# Shaping an antibody interface with an AlpA family protein

A proline in a loop marks this site on the target, an AlpA family phage regulatory protein from Enterobacterales. The binder, an antibody Fv, meets it with two aromatic rings and extends over nearby helices and the N-terminal tail. Every structure and outcome here is a prediction, and none rests on measurement.

Target sequence: MDIGFTLPEVGLIREKTVLQYIAPVSRSTLWNWRKQGKFPAPCKMGDNTNGYRAKDLREWLAGLEVSGA

Starting design: VH: QVQLVQSGAEVKKPGASVKVSCKAFGYTSGRYYMHWVRQAPGQGLEWVGWILPARGFTNYAQKFQGRVTMTRDTSISTAYMELSRLRSDDTAVYYCAREIILEQRLDIWGQGTMVTVSS VL: DIQMTQSPSSVSASVGDRVTIACRASESIDNFLNWYQQRPGKAPQLLIYAASNLYSGVPSRFSGSGSGTDFTLTINSLQPEDFATYYCQQTYSKPYTFGGGTKLEIK

Predicted structure:
Amino acid sequence: MDIGFTLPEVGLIREKTVLQYIAPVSRSTLWNWRKQGKFPAPCKMGDNTNGYRAKDLREWLAGLEVSGA
Amino acid sequence: QVQLVQSGAEVKKPGASVKVSCKAFGYTSGRYYMHWVRQAPGQGLEWVGWILPARGFTNYAQKFQGRVTMTRDTSISTAYMELSRLRSDDTAVYYCAREIILEQRLDIWGQGTMVTVSS
Amino acid sequence: DIQMTQSPSSVSASVGDRVTIACRASESIDNFLNWYQQRPGKAPQLLIYAASNLYSGVPSRFSGSGSGTDFTLTINSLQPEDFATYYCQQTYSKPYTFGGGTKLEIK
């Protein structure tokens, strides 16, 4: 089965992990997507690092399934 | 169960454009990237880029930036790759290939489309 | 760009032999390495992902190992259908580069 990244139901996902597994683009491209409303907004993780809510990422992925249907 | 079927072979002159289609059959959620990979005769595989068909987002290898355009028509489950200002060294088989998001692998490939660029 | 170097470029072997194919990355790619098989005139097919995981439906005589920069594909007890060209691919960073291929020929 798939041994890659499993998106948890709750918690924060570091931006590096999002760029690797969910949205394989540059940080600047992801910033542009967020600015255009095309990707969830991040949270600050208290060390100048962006994180993303697992719930928001799950909703973003679910939206793709509806659109692609 | 998913199958990718590509459009037929094309013969083009230098300077022209070509548009290759890739239609997905079977159950297709929108949770995937469609990649394009080419292979010149007797050569290896070269990544061209991907499109996220559900949203129309694209990402191209730098070598092709400015000459390649990837589009889609979700109503017929079809992705497209257009390459412009063709040169003889663009002669290759062009493949579409699917990556389910999170999986980081090309699990299903189209049969390939031969594009020949000759004077 | 991350360069992927495969060796050997070709190998001759007999049915029943064990064959090992190498792939080296120009920088560390952790385990973000896939292997594909391409039979003559056909599209590539996924064999192994994340360096060592066998894709569904692929025979257990195929295995992959390695991490970082050095990776191997091993085929135990070659079968007639295994005579093909094999490619590695890194998915660590764009562009997702492929190795130059290893052609496995019947002796």
């Amino acid at each position: 089965m798939d041994i890659g990244f499993t998106l948890p139901e709750v918690g924060l996902i570091r931006e590096k992990t999002v760029l690797q597994y969910i949205a394989p683009v540059s940080r600047s491209t992801l910033w542009n997507w967020r600015k255009q409303g095309k990707f969830p907004a991040p949270c600050k993780m208290g060390d100048n690092t962006n994180g993303y809510r697992a719930k928001d990422l799950r909703e973003w992925l679910a939206g793709l399934e509806v659109s692609g249907a | 169960q998913v199958q990718l079927v590509q459009s037929g072979a094309e013969v083009k002159k230098p300077g022209a454009s070509v548009k290759v289609s890739c239609k997905a059959f079977g159950y297709t959620s929108g949770r995937y990237y469609m990649h394009w990979v080419r292979q010149a005769p007797g050569q290896g595989l070269e990544w061209v880029g991907w499109i996220l068909p559900a949203r129309g987002f694209t990402n191209y290898a730098q070598k092709f930036q400015g000459r390649v355009t990837m589009t889609r028509d979700t109503s017929i489950s079809t992705a497209y790759m257009e390459l412009s200002r063709l040169r003889s060294d663009d002669t290759a088989v062009y493949y579409c290939a699917r990556e389910i998001i999170l999986e980081q692998r090309l699990d299903i490939w189209g049969q390939g489309t031969m594009v020949t660029v000759s004077s | 760009d991350i360069q992927m170097t495969q060796s050997p470029s070709s190998v001759s072997a007999s049915v029943g032999d064990r064959v090992t194919i190498a792939c080296r990355a120009s920088e560390s790619i952790d385990n973000f390495l896939n292997w594909y098989q391409q039979r003559p005139g056909k599209a590539p097919q996924l064999l192994i992902y994340a360096a060592s995981n066998l894709y569904s439906g692929v025979p257990s005589r195929f295995s992959g190992s390695g991490s970082g920069t050095d990776f191997t594909l091993t085929i135990n007890s070659l079968q007639p259908e295994d005579f093909a060209t094999y490619y590695c691919q890194q998915t660590y960073s764009k562009p997702y580069t492929f190795g130059g291929g290893t052609k496995l020929e019947i002796k």

Numbering is sequential along each chain, and residues marked heavy or light belong to the binder. Heavy Tyr33 and Trp50 rest against the proline, target Pro24. Each variant is built from and compared with the running best, initially the starting design. Swaps carry forward only where stated.

## 1. Heavy Y33E, heavy R55G and light Y96A

Combining heavy Y33E, heavy R55G and light Y96A is predicted to be severely damaging. Heavy Tyr33 covers target Pro24 and hydrogen-bonds to the Ile22 backbone, heavy Arg55 engages target Leu64 and Ser67, and light Tyr96 grazes target Pro24. All three large side chains go, and no reliable complex emerges, so their separate costs are unknown.

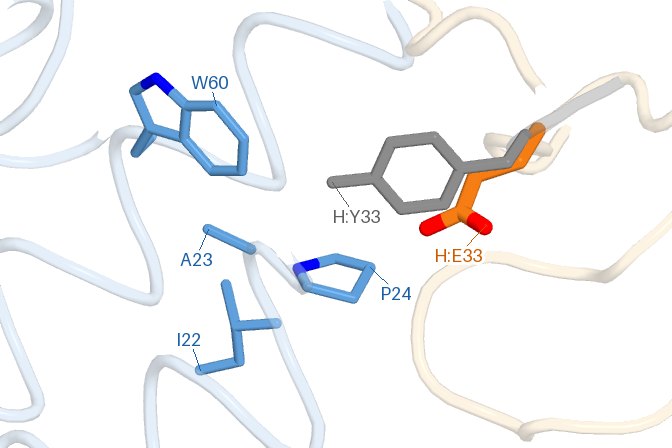
Heavy Y33E overlaid on the earlier pose, with the old side chain gray, the new one orange, and target Ile22, Ala23, Pro24 and Trp60 blue. Throughout, dashed lines are the polar contacts of just the one model drawn; the text goes by what most predictions agree on, which may be fewer bonds.

## 2. Heavy R55Y

With heavy R55Y, the antibody is predicted to bind far worse. The arginine lies along target Leu64 and hydrogen-bonds to Ser67. A rigid ring may fit poorly where a flexible, charged chain runs, although the variant's placement is uncertain.

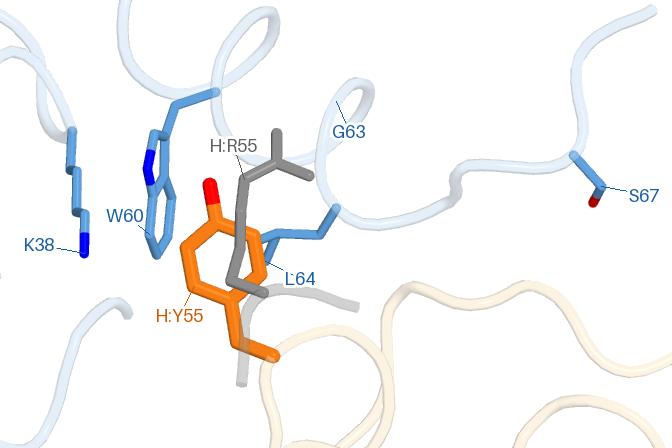
Heavy R55Y near target Trp60, Leu64 and Ser67.

## 3. Heavy G30I, W50Y and E103L

Together, heavy G30I, W50Y and E103L are predicted to be very damaging. Heavy Gly30 skims target Leu64 and Glu65, heavy Trp50 spans target Pro24, Val25 and Trp33, and heavy Glu103 sits near the like-charged target Asp2. Shrinking the aromatic ring may outweigh any relief of repulsion, but no swap is isolated and no dependable pose results.

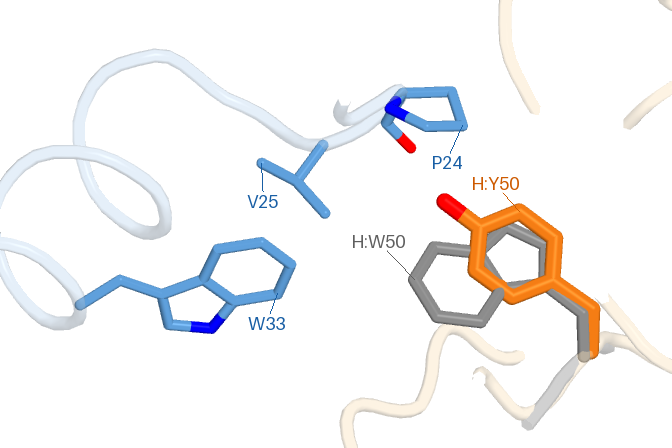
Heavy W50Y overlaid on the earlier pose, beside target Pro24, Val25 and Trp33.

## 4. Heavy L102G

The heavy L102G variant is predicted to bind much worse. This CDR-H3 leucine nestles against target Tyr21 and Ile22, and its backbone pairs with that of Tyr21. Glycine removes the side chain and probably loosens the backbone, which could explain the lack of a settled pose.

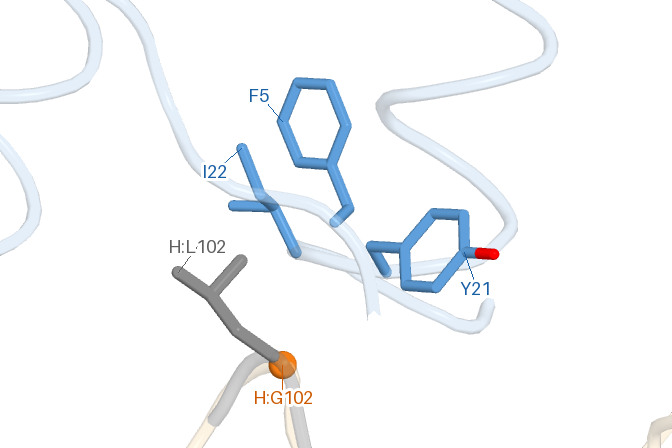
Heavy L102G overlaid on the earlier pose, with target Phe5, Tyr21 and Ile22.

## 5. Heavy R105Q

Heavy R105Q is predicted to be strongly damaging. The CDR-H3 arginine forms a salt bridge with target Asp2, which neutral glutamine cannot reproduce. That loss is only a possible cause, since the new contacts cannot be modelled reliably.

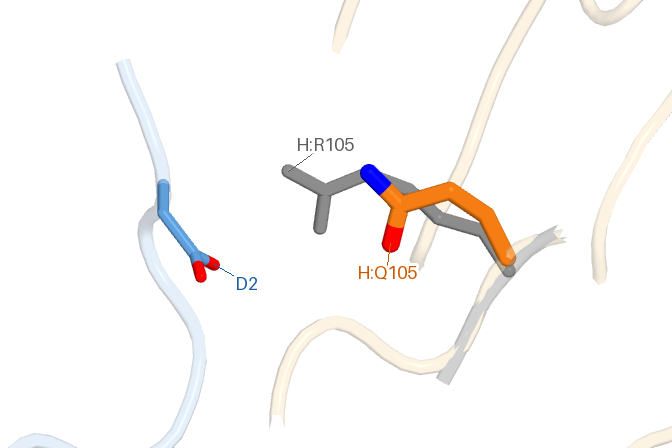
Heavy R105Q overlaid on the earlier pose, near target Asp2.

## 6. Heavy R31L

After heavy R31L, the design is predicted to bind far worse. The CDR-H1 arginine leans on target Leu61 and Glu65 and pairs with the glutamate's charge. Leucine offers only hydrocarbon, and the pose becomes uncertain, suggesting that this helix needs a polar partner too.

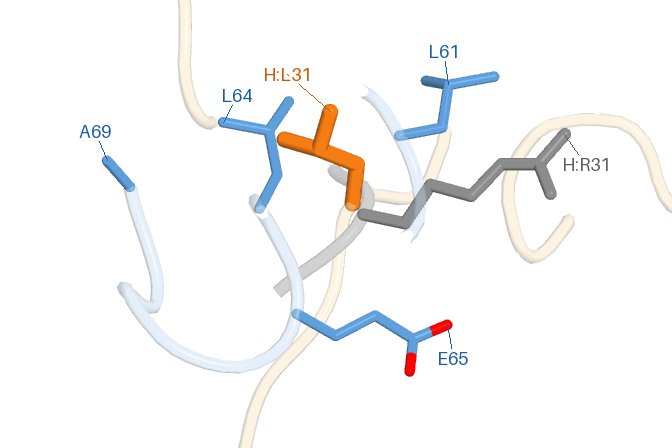
Heavy R31L beside target Leu61, Leu64 and Glu65.

## 7. Heavy R55K

Heavy R55K is predicted to be tolerated, with no clear gain, and is not kept. Lysine preserves the packing against target Leu64 but drops the hydrogen bond to Ser67. Given the tyrosine result, a flexible, positive chain seems to matter more than that bond. Target Asp2 also loses both its repulsion with heavy Glu103 and its salt bridge with heavy Arg105, so the bridge alone may not explain variant 5.

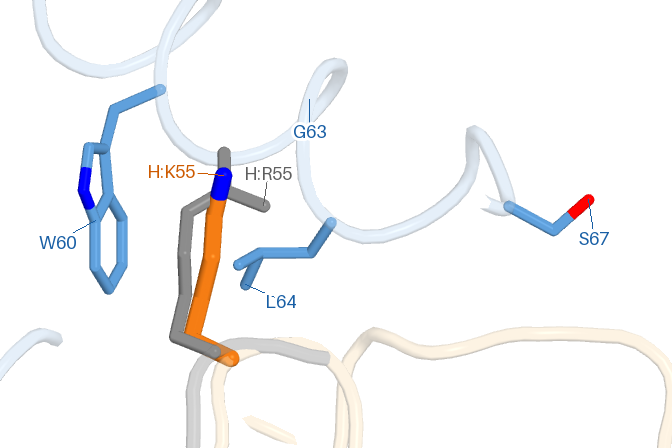
Heavy R55K near target Gly63, Leu64 and Ser67.

## 8. Heavy G30F, F57I and Q104Y

A variant bearing heavy G30F, F57I and Q104Y is predicted to bind much worse. Heavy Phe57 rests on target Trp33 and Lys38, while heavy Gln104 contacts target Tyr21 and hydrogen-bonds to the Gln20 backbone. Both patches are altered as bulk arrives near target Leu64. With no trustworthy pose, the cause remains open.

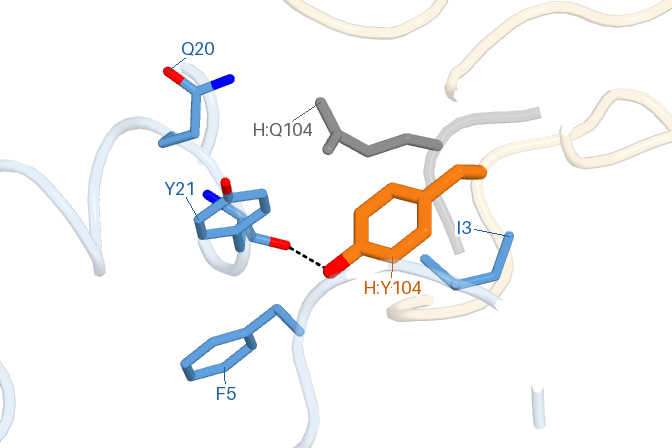
Heavy Q104Y with target Ile3, Phe5, Gln20 and Tyr21.

## 9. Light K94Y

Light K94Y is predicted to be highly damaging. This CDR-L3 lysine only brushes target Pro24, Val25 and Ser26, so lost contacts explain little. A bulky ring may crowd the loop, though the variant yields no firm pose to check.

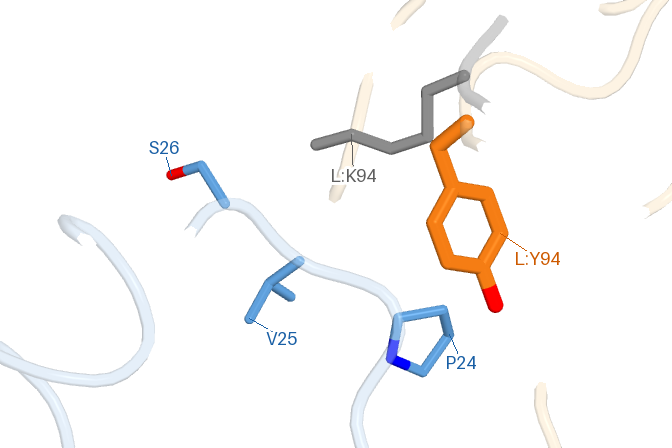
Light K94Y overlaid on the earlier pose, beside target Pro24, Val25 and Ser26.

## 10. Heavy G30F, heavy A54D and light Y49L

With heavy G30F, heavy A54D and light Y49L, the antibody is predicted to bind far worse. Heavy Ala54 touches target Leu64, heavy Gly30 lies nearby, and light Tyr49, a framework residue, hydrogen-bonds to the target's Met1 backbone. A carboxylate against leucine is plausibly costly, but the pose is unresolved and any of the swaps could contribute.

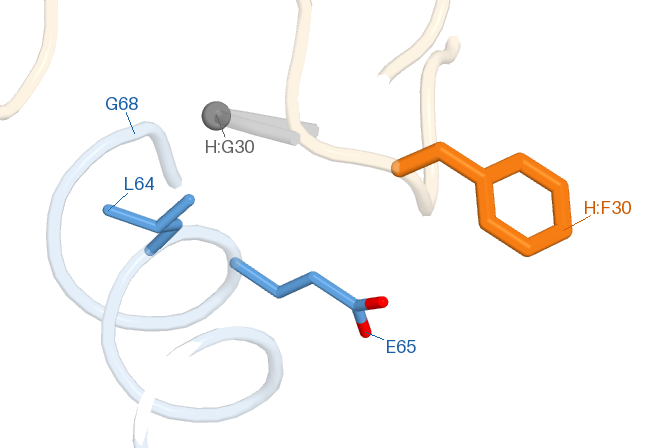
Heavy G30F overlaid on the earlier pose, near target Leu64, Glu65 and Gly68.

## 11. Heavy G30R

Heavy G30R is predicted to be advantageous and enters the running best. Where glycine hardly reaches the helix, arginine packs against target Leu64 and Glu65, and its backbone hydrogen-bonds to the glutamate. Heavy Ser29 gains a bond to target Glu65 too, while heavy Arg31 loses its packing there. Heavy Arg55 shifts its bond from target Ser67 to the Gly63 backbone. A long, positive side chain probably suits this mixed nonpolar and acidic surface.

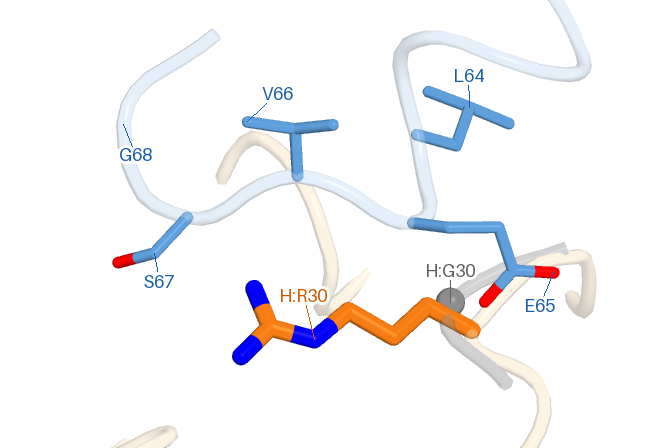
Heavy G30R beside target Leu64, Glu65 and Gly68.

## 12. Light Y55H

The light Y55H variant is predicted to bind much worse. This CDR-L2 tyrosine has no persistent target contact, and the variant cannot be placed with confidence. The contacts do not explain the result.

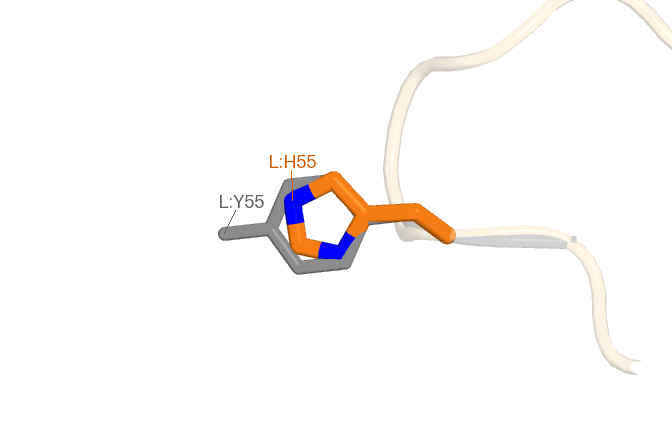
Light Y55H overlaid on the earlier pose, with no target residue close enough to draw.

## 13. Heavy E103Q, light K94S and light P95E

Carrying heavy E103Q, light K94S and light P95E, the design is predicted to bind better, and all three swaps are kept. Light Ser94 retains the lysine's current contact with target Val25 but gives up Pro24, against which light Tyr96 now packs. Neither heavy 103 nor light 95 steadily touches the target before or after. Heavy Asn59 gains contact with target Val25 and light Tyr49 with target Ile3, while light Thr91 loses its bond to target Gln20. The small serine may let its neighbors settle, but credit belongs to the set.

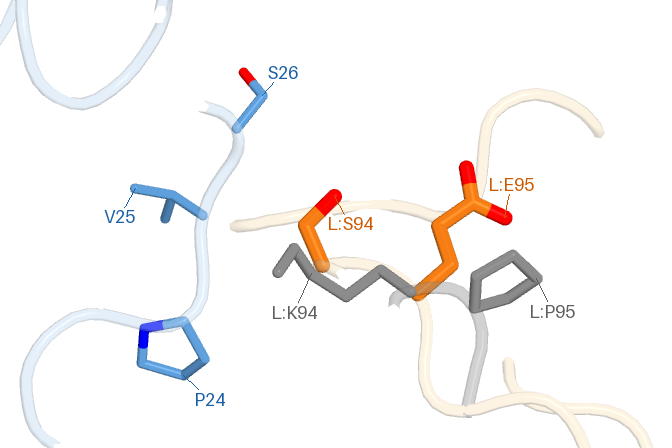
Light K94S and P95E with target Pro24, Val25 and Ser26.

## 14. Heavy W50M

Heavy W50M is predicted to be damaging. In the running best, tryptophan covers target Pro24, Val25 and Trp33 and hydrogen-bonds to the proline's backbone. Methionine keeps only the proline packing, suggesting that the loop favors the broad indole ring.

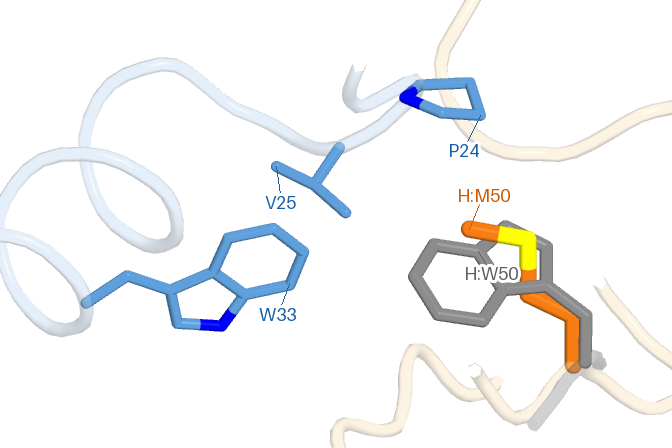
Heavy W50M beside target Pro24, Val25 and Trp33.

## 15. Heavy R105M

Heavy R105M is predicted to leave binding about the same, so arginine stays. Here the arginine hydrogen-bonds to the backbone of target Ile3. Methionine packs against that residue instead, as heavy Gln103 now does. Nonpolar contact may compensate in a way glutamine could not in variant 5, although the surrounding sequence also differs.

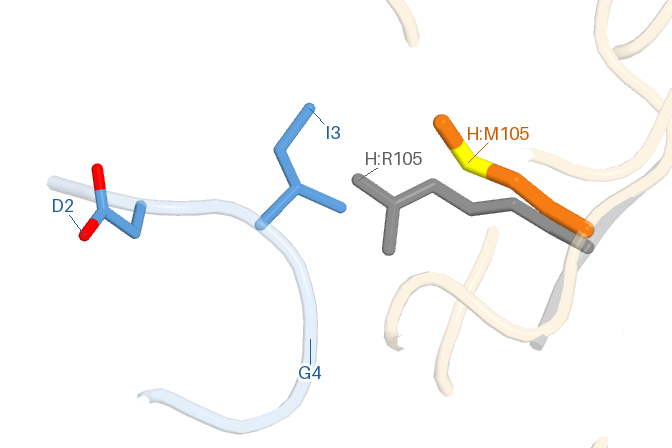
Heavy R105M near target Asp2, Ile3 and Gly4.

## 16. Heavy F57I

On its own, heavy F57I is predicted to be severely damaging. Like phenylalanine, isoleucine touches target Trp33 and Lys38, but heavy Trp50 and Arg55 lose their hydrogen bonds to the target backbone. The flat ring may position these neighbors, though the contacts only partly explain so large a loss.

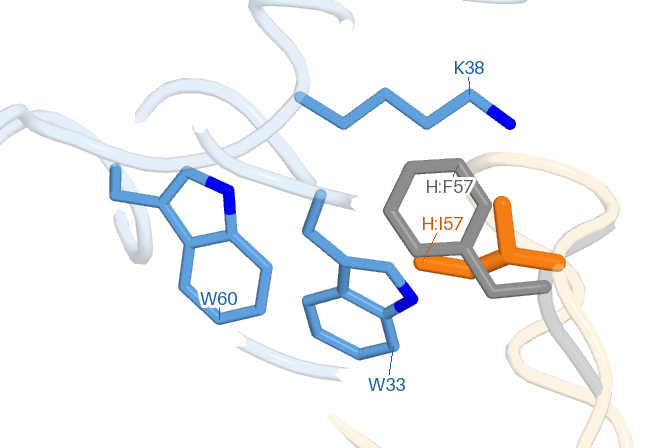
Heavy F57I with target Trp33, Lys38 and Trp60.

## 17. Heavy E99K

The heavy E99K variant is predicted to bind better and becomes the running best. The glutamate has no lasting target contact, and lysine just reaches target Gln20 and Tyr21. Heavy Gln104 gains a hydrogen bond to target Tyr21 and heavy Arg105 regains its salt bridge with target Asp2, while heavy Asn59, Ile101 and Leu102 shed some packing. The charge reversal probably acts indirectly, by adjusting CDR-H3.

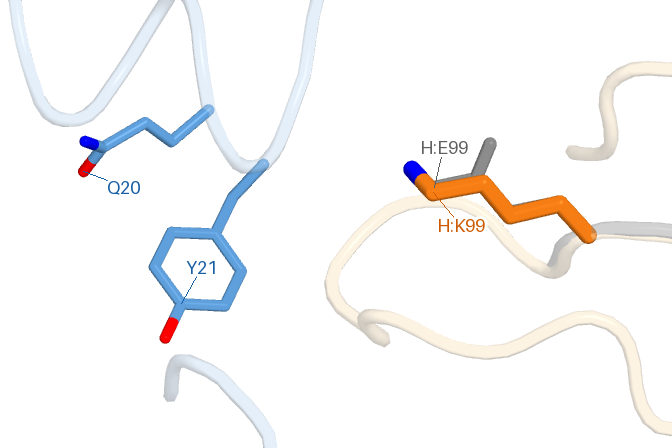
Heavy E99K near target Gln20 and Tyr21.

## 18. Heavy A54I

With heavy A54I, the antibody is predicted to bind worse. Isoleucine keeps alanine's contact with target Leu64 and adds Ser67, but heavy Leu52 loses its hold on target Leu64. The extra bulk seems to displace a useful neighbor.

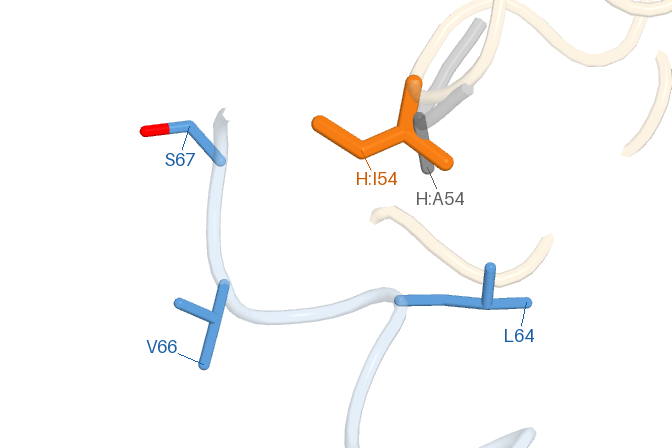
Heavy A54I beside target Leu64, Val66 and Ser67.

## What the target wants

The overall best is variant 17, carrying heavy G30R, E99K and E103Q with light K94S and P95E. It is predicted to bind far better than the start, through a confidently modelled interface.

Final design: VH: QVQLVQSGAEVKKPGASVKVSCKAFGYTSRRYYMHWVRQAPGQGLEWVGWILPARGFTNYAQKFQGRVTMTRDTSISTAYMELSRLRSDDTAVYYCARKIILQQRLDIWGQGTMVTVSS VL: DIQMTQSPSSVSASVGDRVTIACRASESIDNFLNWYQQRPGKAPQLLIYAASNLYSGVPSRFSGSGSGTDFTLTINSLQPEDFATYYCQQTYSSEYTFGGGTKLEIK

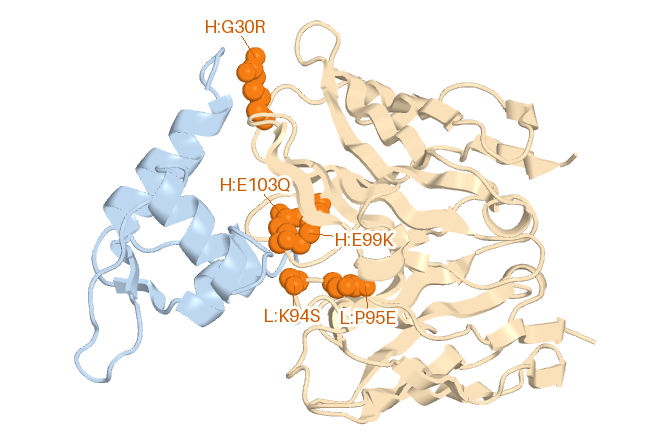
The final complex, with the target pale blue, the binder pale orange and side chains that differ from the start as orange spheres.

Around target Pro24 and Trp33, the predictions favor aromatic rings, especially heavy Trp50 and Phe57, with heavy Tyr33 alongside. At target Leu64 and Glu65, they favor arginines at heavy 30 and 31, a flexible positive chain at heavy 55, and a small heavy 54 that leaves room for heavy Leu52. Near target Tyr21 and Ile22, they favor a packing leucine at heavy 102 and lysine at heavy 99. The target's tail accepts arginine or methionine at heavy 105.

The predictions disfavor aliphatic replacements at heavy 31, 50 and 57, tyrosine at heavy 55 or light 94, glycine at heavy 102, and glutamine at heavy 105. They also favor keeping light Tyr55, even though it makes no steady contact with the target.